Client: The target is a blue (type 1) copper domain-containing protein from an Actinomycetes bacterium.
Target sequence: MGATVIKAVPSLRFDAKTYGPVSAGDVTIGYSNEDSVRHTLILAKGDTKVPNFKLVIGKKGDVDSGTVTLEKGEYTLICDVPGHSNMRATLTVE
Starting nanobody: EVQLVESGGGLVEAGGSLRLSCVASGLTSKIQVMAWFRQVPGQEREFVSHILILFEKTYYADSVKGRFTISRDNAKNAMYLQMNELKPDDTAVYYCAAKLQFSKRLRRASVYDFWGQGTQVTVSS

The predicted pose of the binder on its target:
């Protein structure tokens, strides 16, 4: 079972540009807010949003977590809050 | 399926200490939250402490902050509650609880999936 923790950090960034590798299958993703504003986390593979997966962290110190089934490949981690469009990173699934 | 077994309860004088243990078995690798609750007869289960496994973050009810410490030993699949400076008001049955999926509102007993049998803690003055 794969797991990874992503942190939202000032100024509207994730704490790394790349995450993983994690094993394909059920992947547990943790999300921790070290920034002072609301952030979200969704996944995309190419142009396709991974359905039924979204994490939300509202205030500094807040956390969220979920498990999602992922295939081998590279995924984009995205904060979809309006105005946060540069908040992106890559998750490698092997 | 997860099974939880508490131990370490007993009778102690006010100001004393006890360490509770909770040993988990079954699908323990999937546990994301472990918690301690306590219950006095005639009252609802009261949140004491929880630990978020993935984040290694600990949280406490205000009434126990500074006196109680939750910790975990991965090798033994065990969780502990070190209780110091015990008061008569800490007298209760203490329960270990586990949750497989993270969710909000982890201070609510109703969100936990698995429970131990409880261990009695009695603090005399």
Nobody has measured binding here: the structures and the effects discussed are all computed by a structure prediction model.

Client: Take F55G first, counting residues sequentially along the chain. F55 is in the binder's CDR2, where it lies against the target's V5, G30, Y31, S32, V63 and S65. What does glycine do there?

Consultant: The predicted effect is strongly negative, so the starting sequence remains the working design. The model can't place G55 with any confidence. Glycine has no side chain to fill the space of the phenyl ring, which probably costs most of that broad contact.

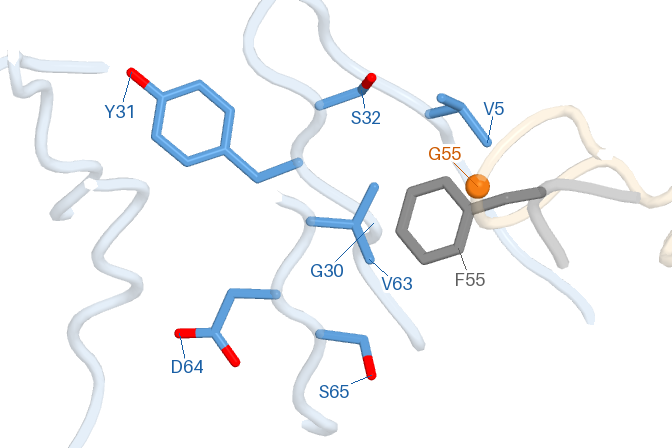
Close-up of F55G, with the old side chain in gray, the new residue in orange and target residues including V5, G30, Y31 and V63 in blue. Each close-up shows one of several predicted models, with close polar atoms joined by dashes; a bond that most other predictions lack is treated as absent in the text.

Client: Next door in CDR2, L54 rests on the target's V5. What about L54I?

Consultant: This one is neutral: predicted affinity is about the same, and the working design stays as it is. I54 still sits on V5. Elsewhere, the binder's Q32 gains a hydrogen bond to the target's T67, and F55 also reaches D64. Isoleucine is as greasy as leucine and similar in size, which likely explains the small difference.

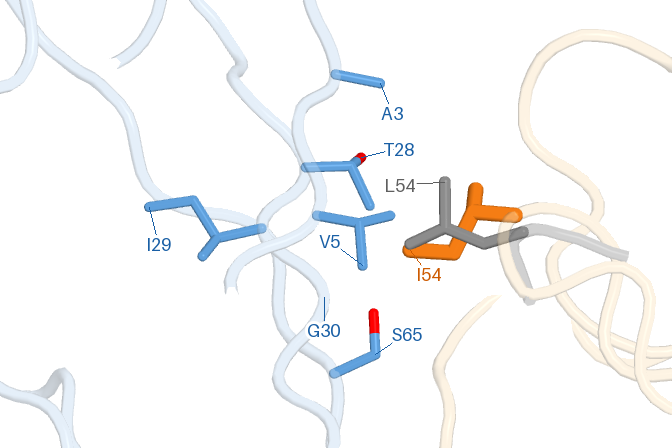
Close-up of L54I beside the target's A3, V5, T28, I29, G30 and S65.

Client: And L54F, which puts an aromatic ring in place of the leucine that touches V5?

Consultant: It underperforms in silico by a wide margin, and L54 is kept. No reliable placement emerges for F54. Phenylalanine is nonpolar too, so greasiness isn't the issue; its greater bulk may be more than this spot can hold.

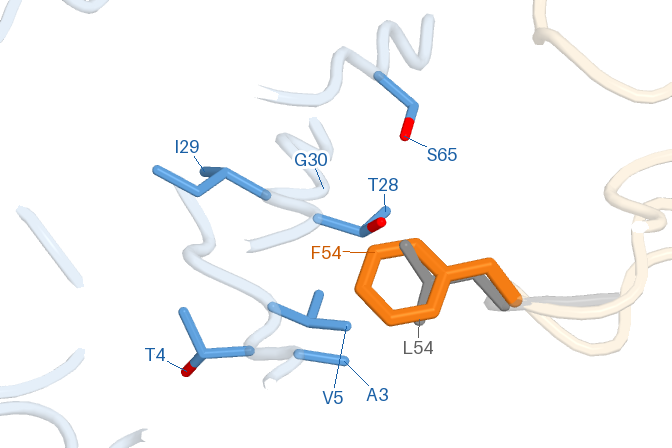
Close-up of L54F, with the target's A3, V5, T28 and G30 among the residues drawn.

Client: K57, also in CDR2, uses its side chain to hydrogen-bond to the backbone of the target's G61. How does K57H fare?

Consultant: Predicted affinity is lower, a plain drop rather than a collapse, so the working design keeps K57. H57 loses the hydrogen bond to G61 and only grazes the target's V63. Histidine is shorter than lysine and usually carries less positive charge, either of which could make it the poorer partner.

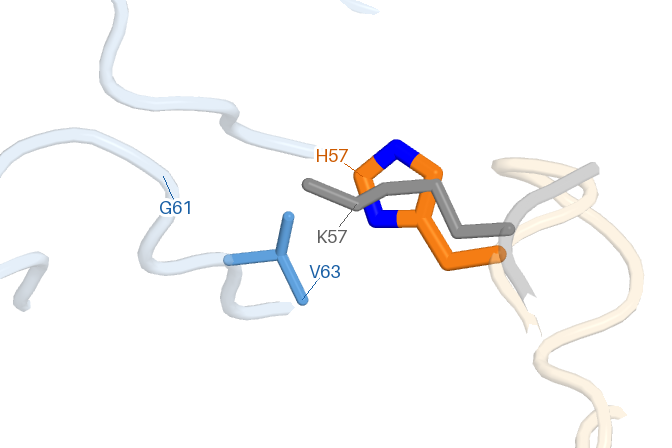
Close-up of K57H with the target's G61 and V63.

Client: L52 is a CDR2 residue with only a slight touch on the target's V63. What happens with L52F?

Consultant: The predicted effect is strongly negative, and the mutation is not carried forward. Yet F52 makes fuller contact with V63 than leucine did, so the contacts don't explain the result. The larger ring may be hard to fit here, but that is a guess.

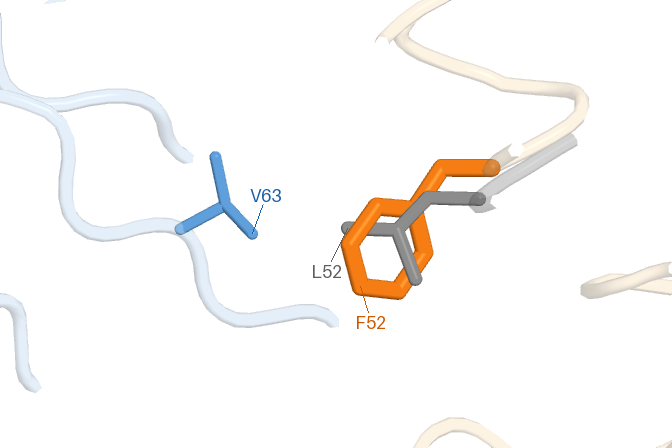
Close-up of L52F facing the target's V63.

Client: Moving to CDR3, F102 lies against the target's V63, D64 and S65. What does F102I do?

Consultant: It falls far behind the working design in silico, so F102 stays. I102 keeps V63 but no longer rests on D64 or S65, and the binder's K30 loses its contact with the target's M1. Isoleucine is smaller and has no aromatic ring, which probably leaves it covering less of the target.

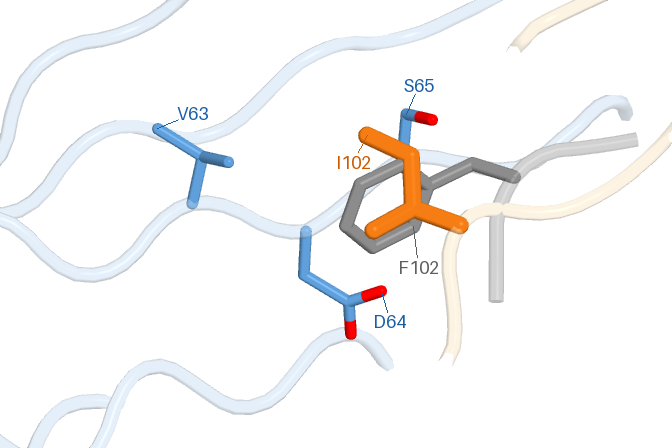
Close-up of F102I with the target's V63, D64 and S65.

Client: K30 itself sits in CDR1, against the target's M1. How about K30N?

Consultant: There is next to no predicted change, and the working design retains lysine. N30 still rests against M1. Asparagine is shorter and uncharged, so a positive charge at this position seems to matter little.

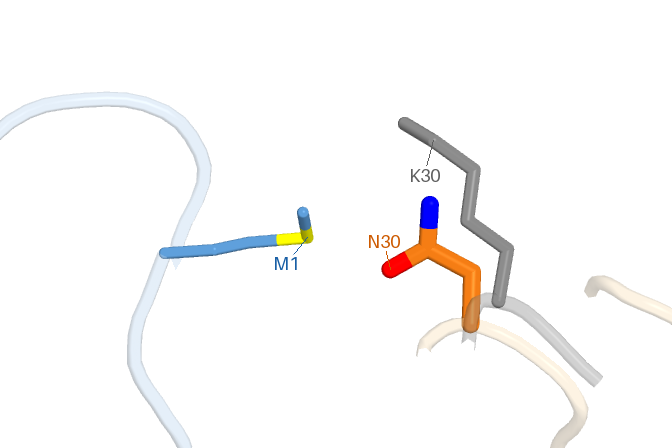
Close-up of K30N next to the target's M1.

Client: Back to F55, with its contacts to V5, G30, Y31, S32, V63 and S65. What about F55L?

Consultant: The variant performs on a par with the working design, which is left unchanged. L55 touches only G30 and V63, and K57 loses its hydrogen bond to G61's backbone. In exchange, the binder's L54 now also reaches the target's A3 and T28. Leucine is still a sizeable nonpolar side chain, and that may be enough here, with help from L54.

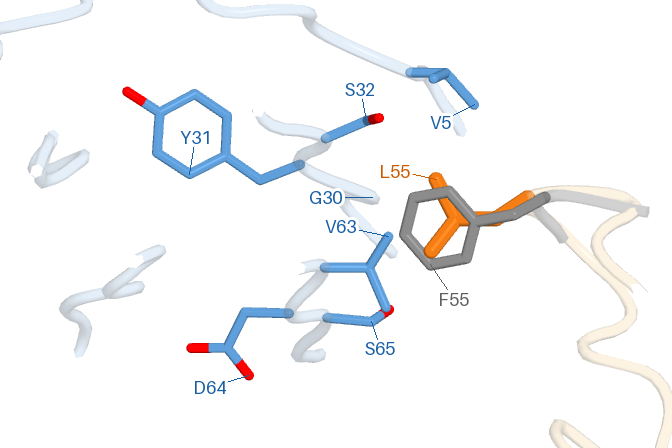
Close-up of F55L, showing target residues such as V5, G30, Y31 and V63.

Client: K104 in CDR3 hydrogen-bonds through its side chain to the backbone of the target's V56. What does K104Y do?

Consultant: Predicted affinity is much lower, so K104 remains. Y104 holds no lasting contact with the target, and the bond to V56 is gone. Tyrosine lacks lysine's positive charge, a likely handicap with the acidic D62 and D64 nearby.

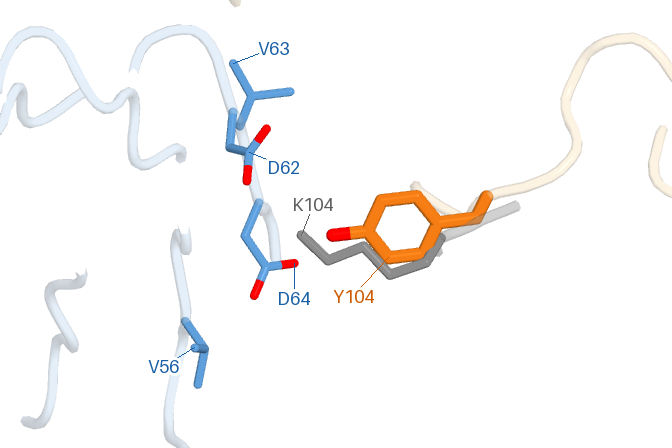
Close-up of K104Y with the target's V56, D62, V63 and D64.

Client: F55Y keeps the aromatic ring that touches V5, G30, Y31, S32, V63 and S65, and adds a hydroxyl. Is that tolerated?

Consultant: Not according to the model: the predicted effect is strongly negative, and F55 is retained. Y55 has no dependable placement. The ring is preserved, so the added polar group is the likely problem, perhaps because it is poorly accommodated in a mostly nonpolar contact.

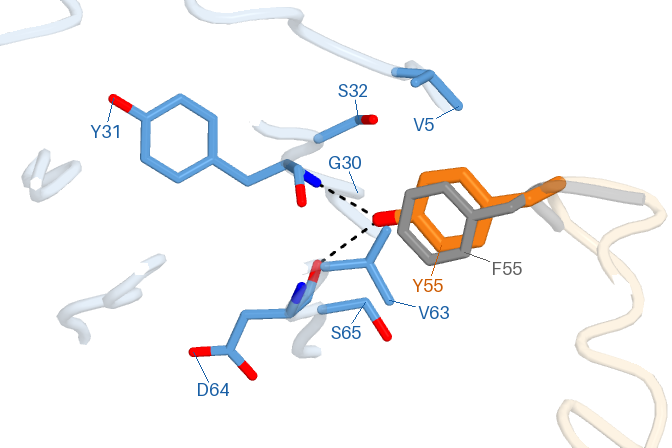
Close-up of F55Y, with the target's V5, G30, Y31, V63 and S65 among the residues drawn.

Client: And F55P, at that same broad contact?

Consultant: It underperforms heavily in silico and is dropped. P55 still meets G30 and V63, the same pair L55 touches, while L54 gains contact with T28 and a hydrogen bond from its own backbone to the target's S65. Those contacts don't account for the gap between proline and leucine. Proline's small, rigid ring may suit the loop badly.

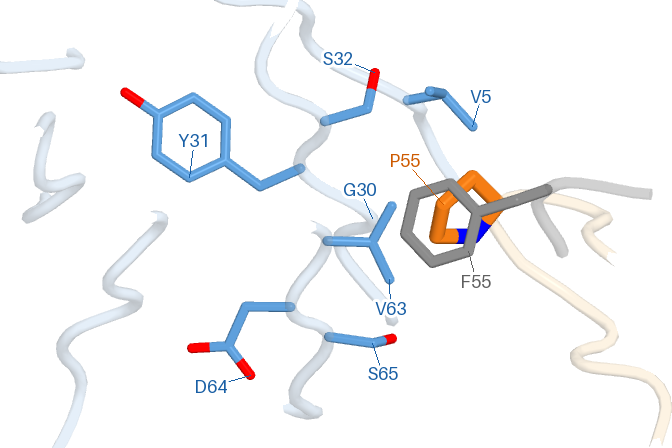
Close-up of F55P with target residues including V5, G30, V63 and S65.

Client: A109 is in CDR3 but has no lasting contact with the target. What does A109P change?

Consultant: Very little: the predicted effect is neutral, and alanine stays in the working design. P109 has no lasting contact with the target either, which fits a position that takes no direct part in the interface.

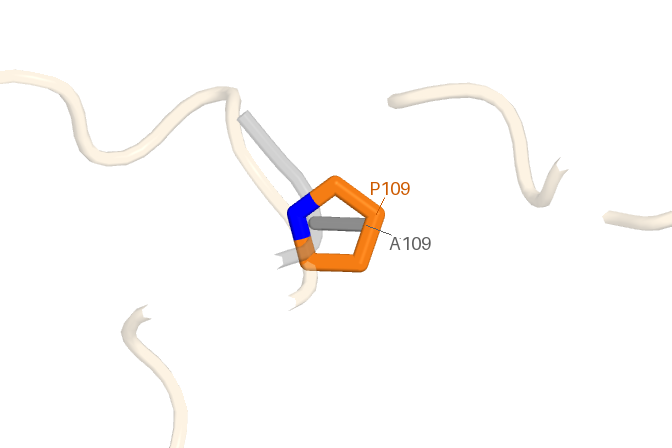
Close-up of A109P, where no target residue is near enough to be drawn.

Client: For L54, resting on V5, what is the effect of L54Y?

Consultant: Predicted affinity drops sharply, and L54 is kept. As with F54, the model gives no trustworthy placement for the new side chain. Both are large aromatics, so size is again the likeliest objection, with tyrosine's hydroxyl adding polarity.

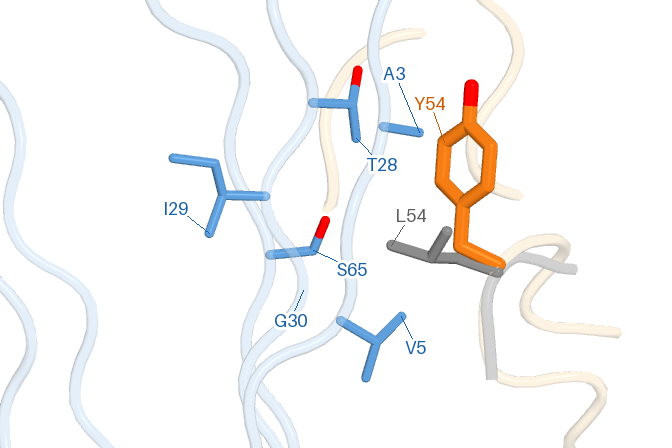
Close-up of L54Y near the target's A3, V5, T28, I29, G30 and S65.

Client: K104R swaps one positively charged side chain for another, where K104 bonds to the backbone of V56. How does it compare?

Consultant: It outperforms the working design in silico by a clear step, so R104 is carried forward. Its side chain keeps the hydrogen bond to V56's backbone, adds one to V63's backbone, and forms a salt bridge with the target's D62. K30 loses its contact with M1. Arginine keeps the positive charge and can form more hydrogen bonds than lysine, which probably helps.

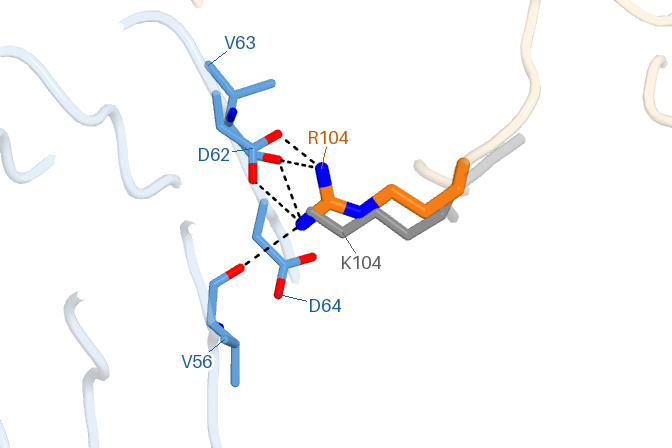
Close-up of K104R with the target's V56, D62, V63 and D64.

Client: With R104 in place, what does L54V do? L54 still touches V5.

Consultant: The predicted effect is positive, again clearly so, and the working design now carries both R104 and V54. V54 rests on the target's T28 instead of V5. In CDR1, S29 gains contact and a hydrogen bond with the target's D26, and its backbone hydrogen-bonds to T67. Some contacts disappear: F55 with S32, F102 with S65, and K57's bond to G61. Valine is nonpolar but smaller than leucine, so it may let the surfaces settle together better.

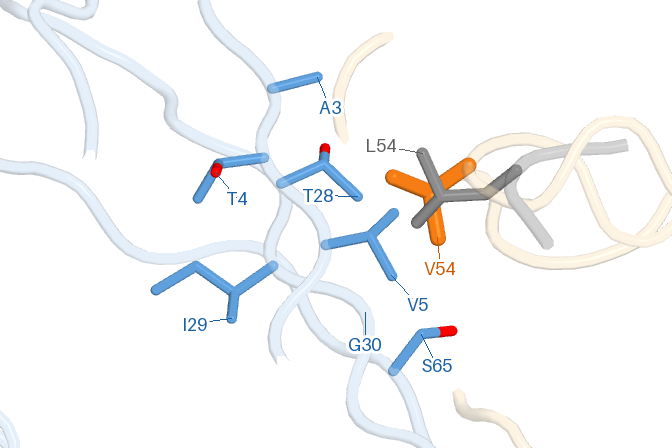
Close-up of L54V with target residues including A3, V5, T28 and G30.

Client: In this updated design, F55 lies against V5, G30, Y31, V63, D64 and S65. What about F55M?

Consultant: Predicted affinity is lower, so the working design keeps F55. M55 holds on to V5, G30 and V63 only. V54 picks up A3, K57 picks up V63 and F102 regains S65, but all of S29's contacts with D26 and T67 vanish. Methionine is nonpolar but has no aromatic ring, and probably covers this patch less fully.

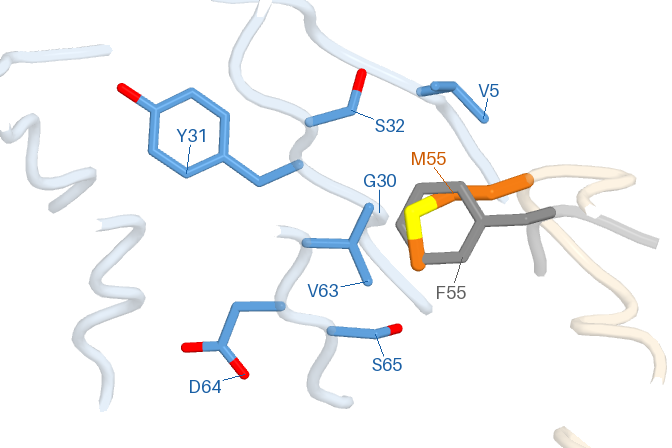
Close-up of F55M, showing the target's V5, G30, Y31, V63, D64 and S65 among others.

Client: V54 now rests on T28. What does V54H do?

Consultant: The variant lags far behind in silico, and valine stays. H54 lies against the target's G2 and A3 instead of T28. F55 regains S32, F102 regains S65 and K57 reaches V63, yet S29 again loses D26 and T67. Histidine is larger and more polar than valine, and either trait could count against it.

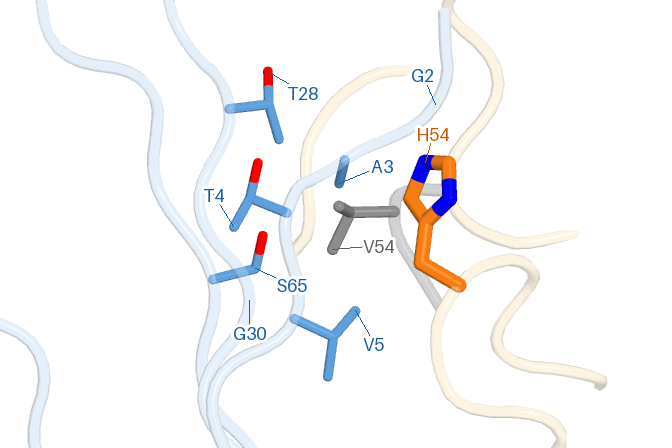
Close-up of V54H with the target's G2, A3, V5 and T28 among the residues drawn.

Client: V54T is a subtler change, since threonine is close to valine in size. Does it hold the T28 contact?

Consultant: It doesn't, and the predicted effect is strongly negative, so V54 is retained. T54 makes only faint contact with A3, V5 and G30. F102 regains S65 and R104 gains a hydrogen bond to V63's backbone, while S29's contacts are lost once more. With size nearly matched, threonine's polar hydroxyl is the likely reason.

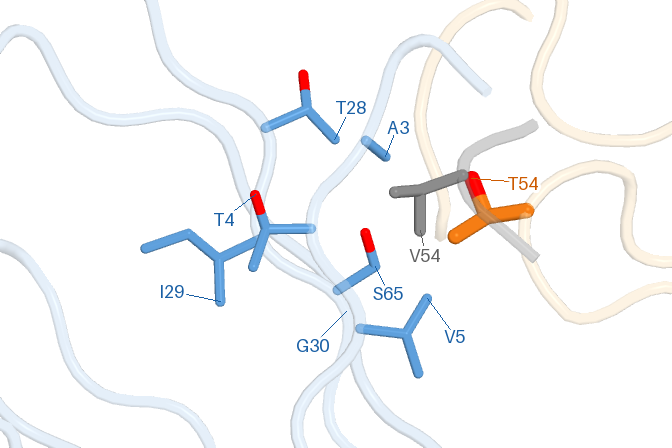
Close-up of V54T beside target residues including A3, V5, T28 and G30.

Client: What about F55L in the current design, where F55 touches V5, G30, Y31, V63, D64 and S65?

Consultant: Here it underperforms, plainly though not drastically, and F55 stays. L55 keeps only G30 and V63. V54 gains A3, K57 gains V63 and F102 gains S65, but S29 loses D26 and T67. The same mutation was neutral in the starting design, so its cost depends on the surroundings; leucine's smaller, non-aromatic side chain probably gives up more here.

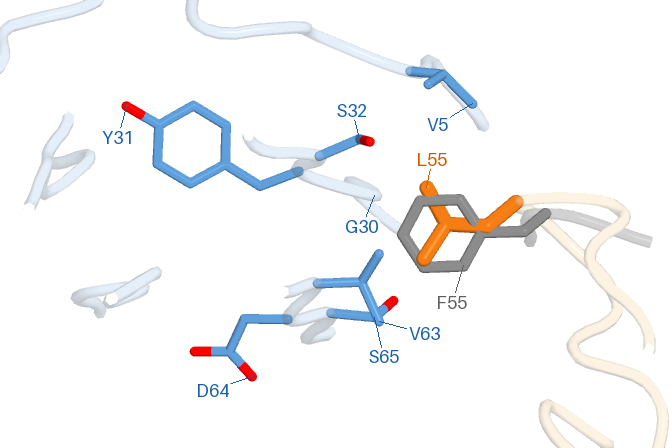
Close-up of F55L in the updated design, with the target's V5, G30, Y31, V63, D64 and S65 among the residues drawn.

Client: Which design comes out on top?

Consultant: The one combining K104R and L54V, which the model places far ahead of the starting nanobody.
Final sequence: EVQLVESGGGLVEAGGSLRLSCVASGLTSKIQVMAWFRQVPGQEREFVSHILIVFEKTYYADSVKGRFTISRDNAKNAMYLQMNELKPDDTAVYYCAAKLQFSRRLRRASVYDFWGQGTQVTVSS

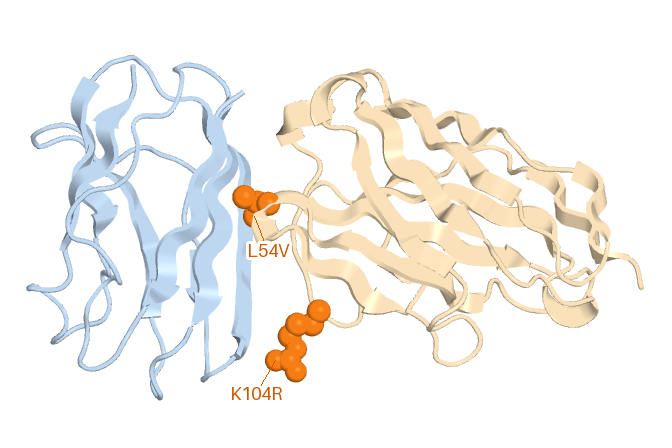
The whole final complex, with the target in pale blue, the binder in pale orange, and the changed side chains V54 and R104 as orange spheres.

Client: So what does this target want from a binder?

Consultant: The predictions favor a nonpolar CDR2 tip against the strands around V5, T28, G30 and V63. At 55, phenylalanine is the safest choice: glycine, proline and tyrosine all fare much worse, methionine is worse, and leucine is matched only in the starting design. At 54, a compact nonpolar side chain is favored. Valine does best, leucine and isoleucine are about equal, and phenylalanine, tyrosine, histidine and threonine all cost a lot.

In CDR3, the predictions favor a large aromatic at 102, against V63 and D64, over isoleucine. They also favor a positive charge at 104, arginine above lysine, with tyrosine far behind. One doubt remains: R104's salt bridge to D62 appears when the mutation is introduced, but in the final model its noted neighbor is the target's K59, a like charge. The contacts therefore don't fully explain arginine's advantage.

Leucine at 52 and lysine at 57 are better left alone than changed to phenylalanine and histidine. K57's bond to G61 is absent from the final design, though, so that bond doesn't seem essential. Positions 30 and 109 tolerate the single changes tried.

S29's contacts with D26 and T67 arrive with V54 and vanish in every weaker variant that follows. That makes them worth preserving, but S29 itself is never mutated, so its own contribution is unproven. The same goes for Q32, which bonds to S65, G66 and T67 in the final model.

What to avoid, on these predictions, is bulk or polarity at 54, a lost or hydroxylated ring at 55, and the loss of positive charge at 104.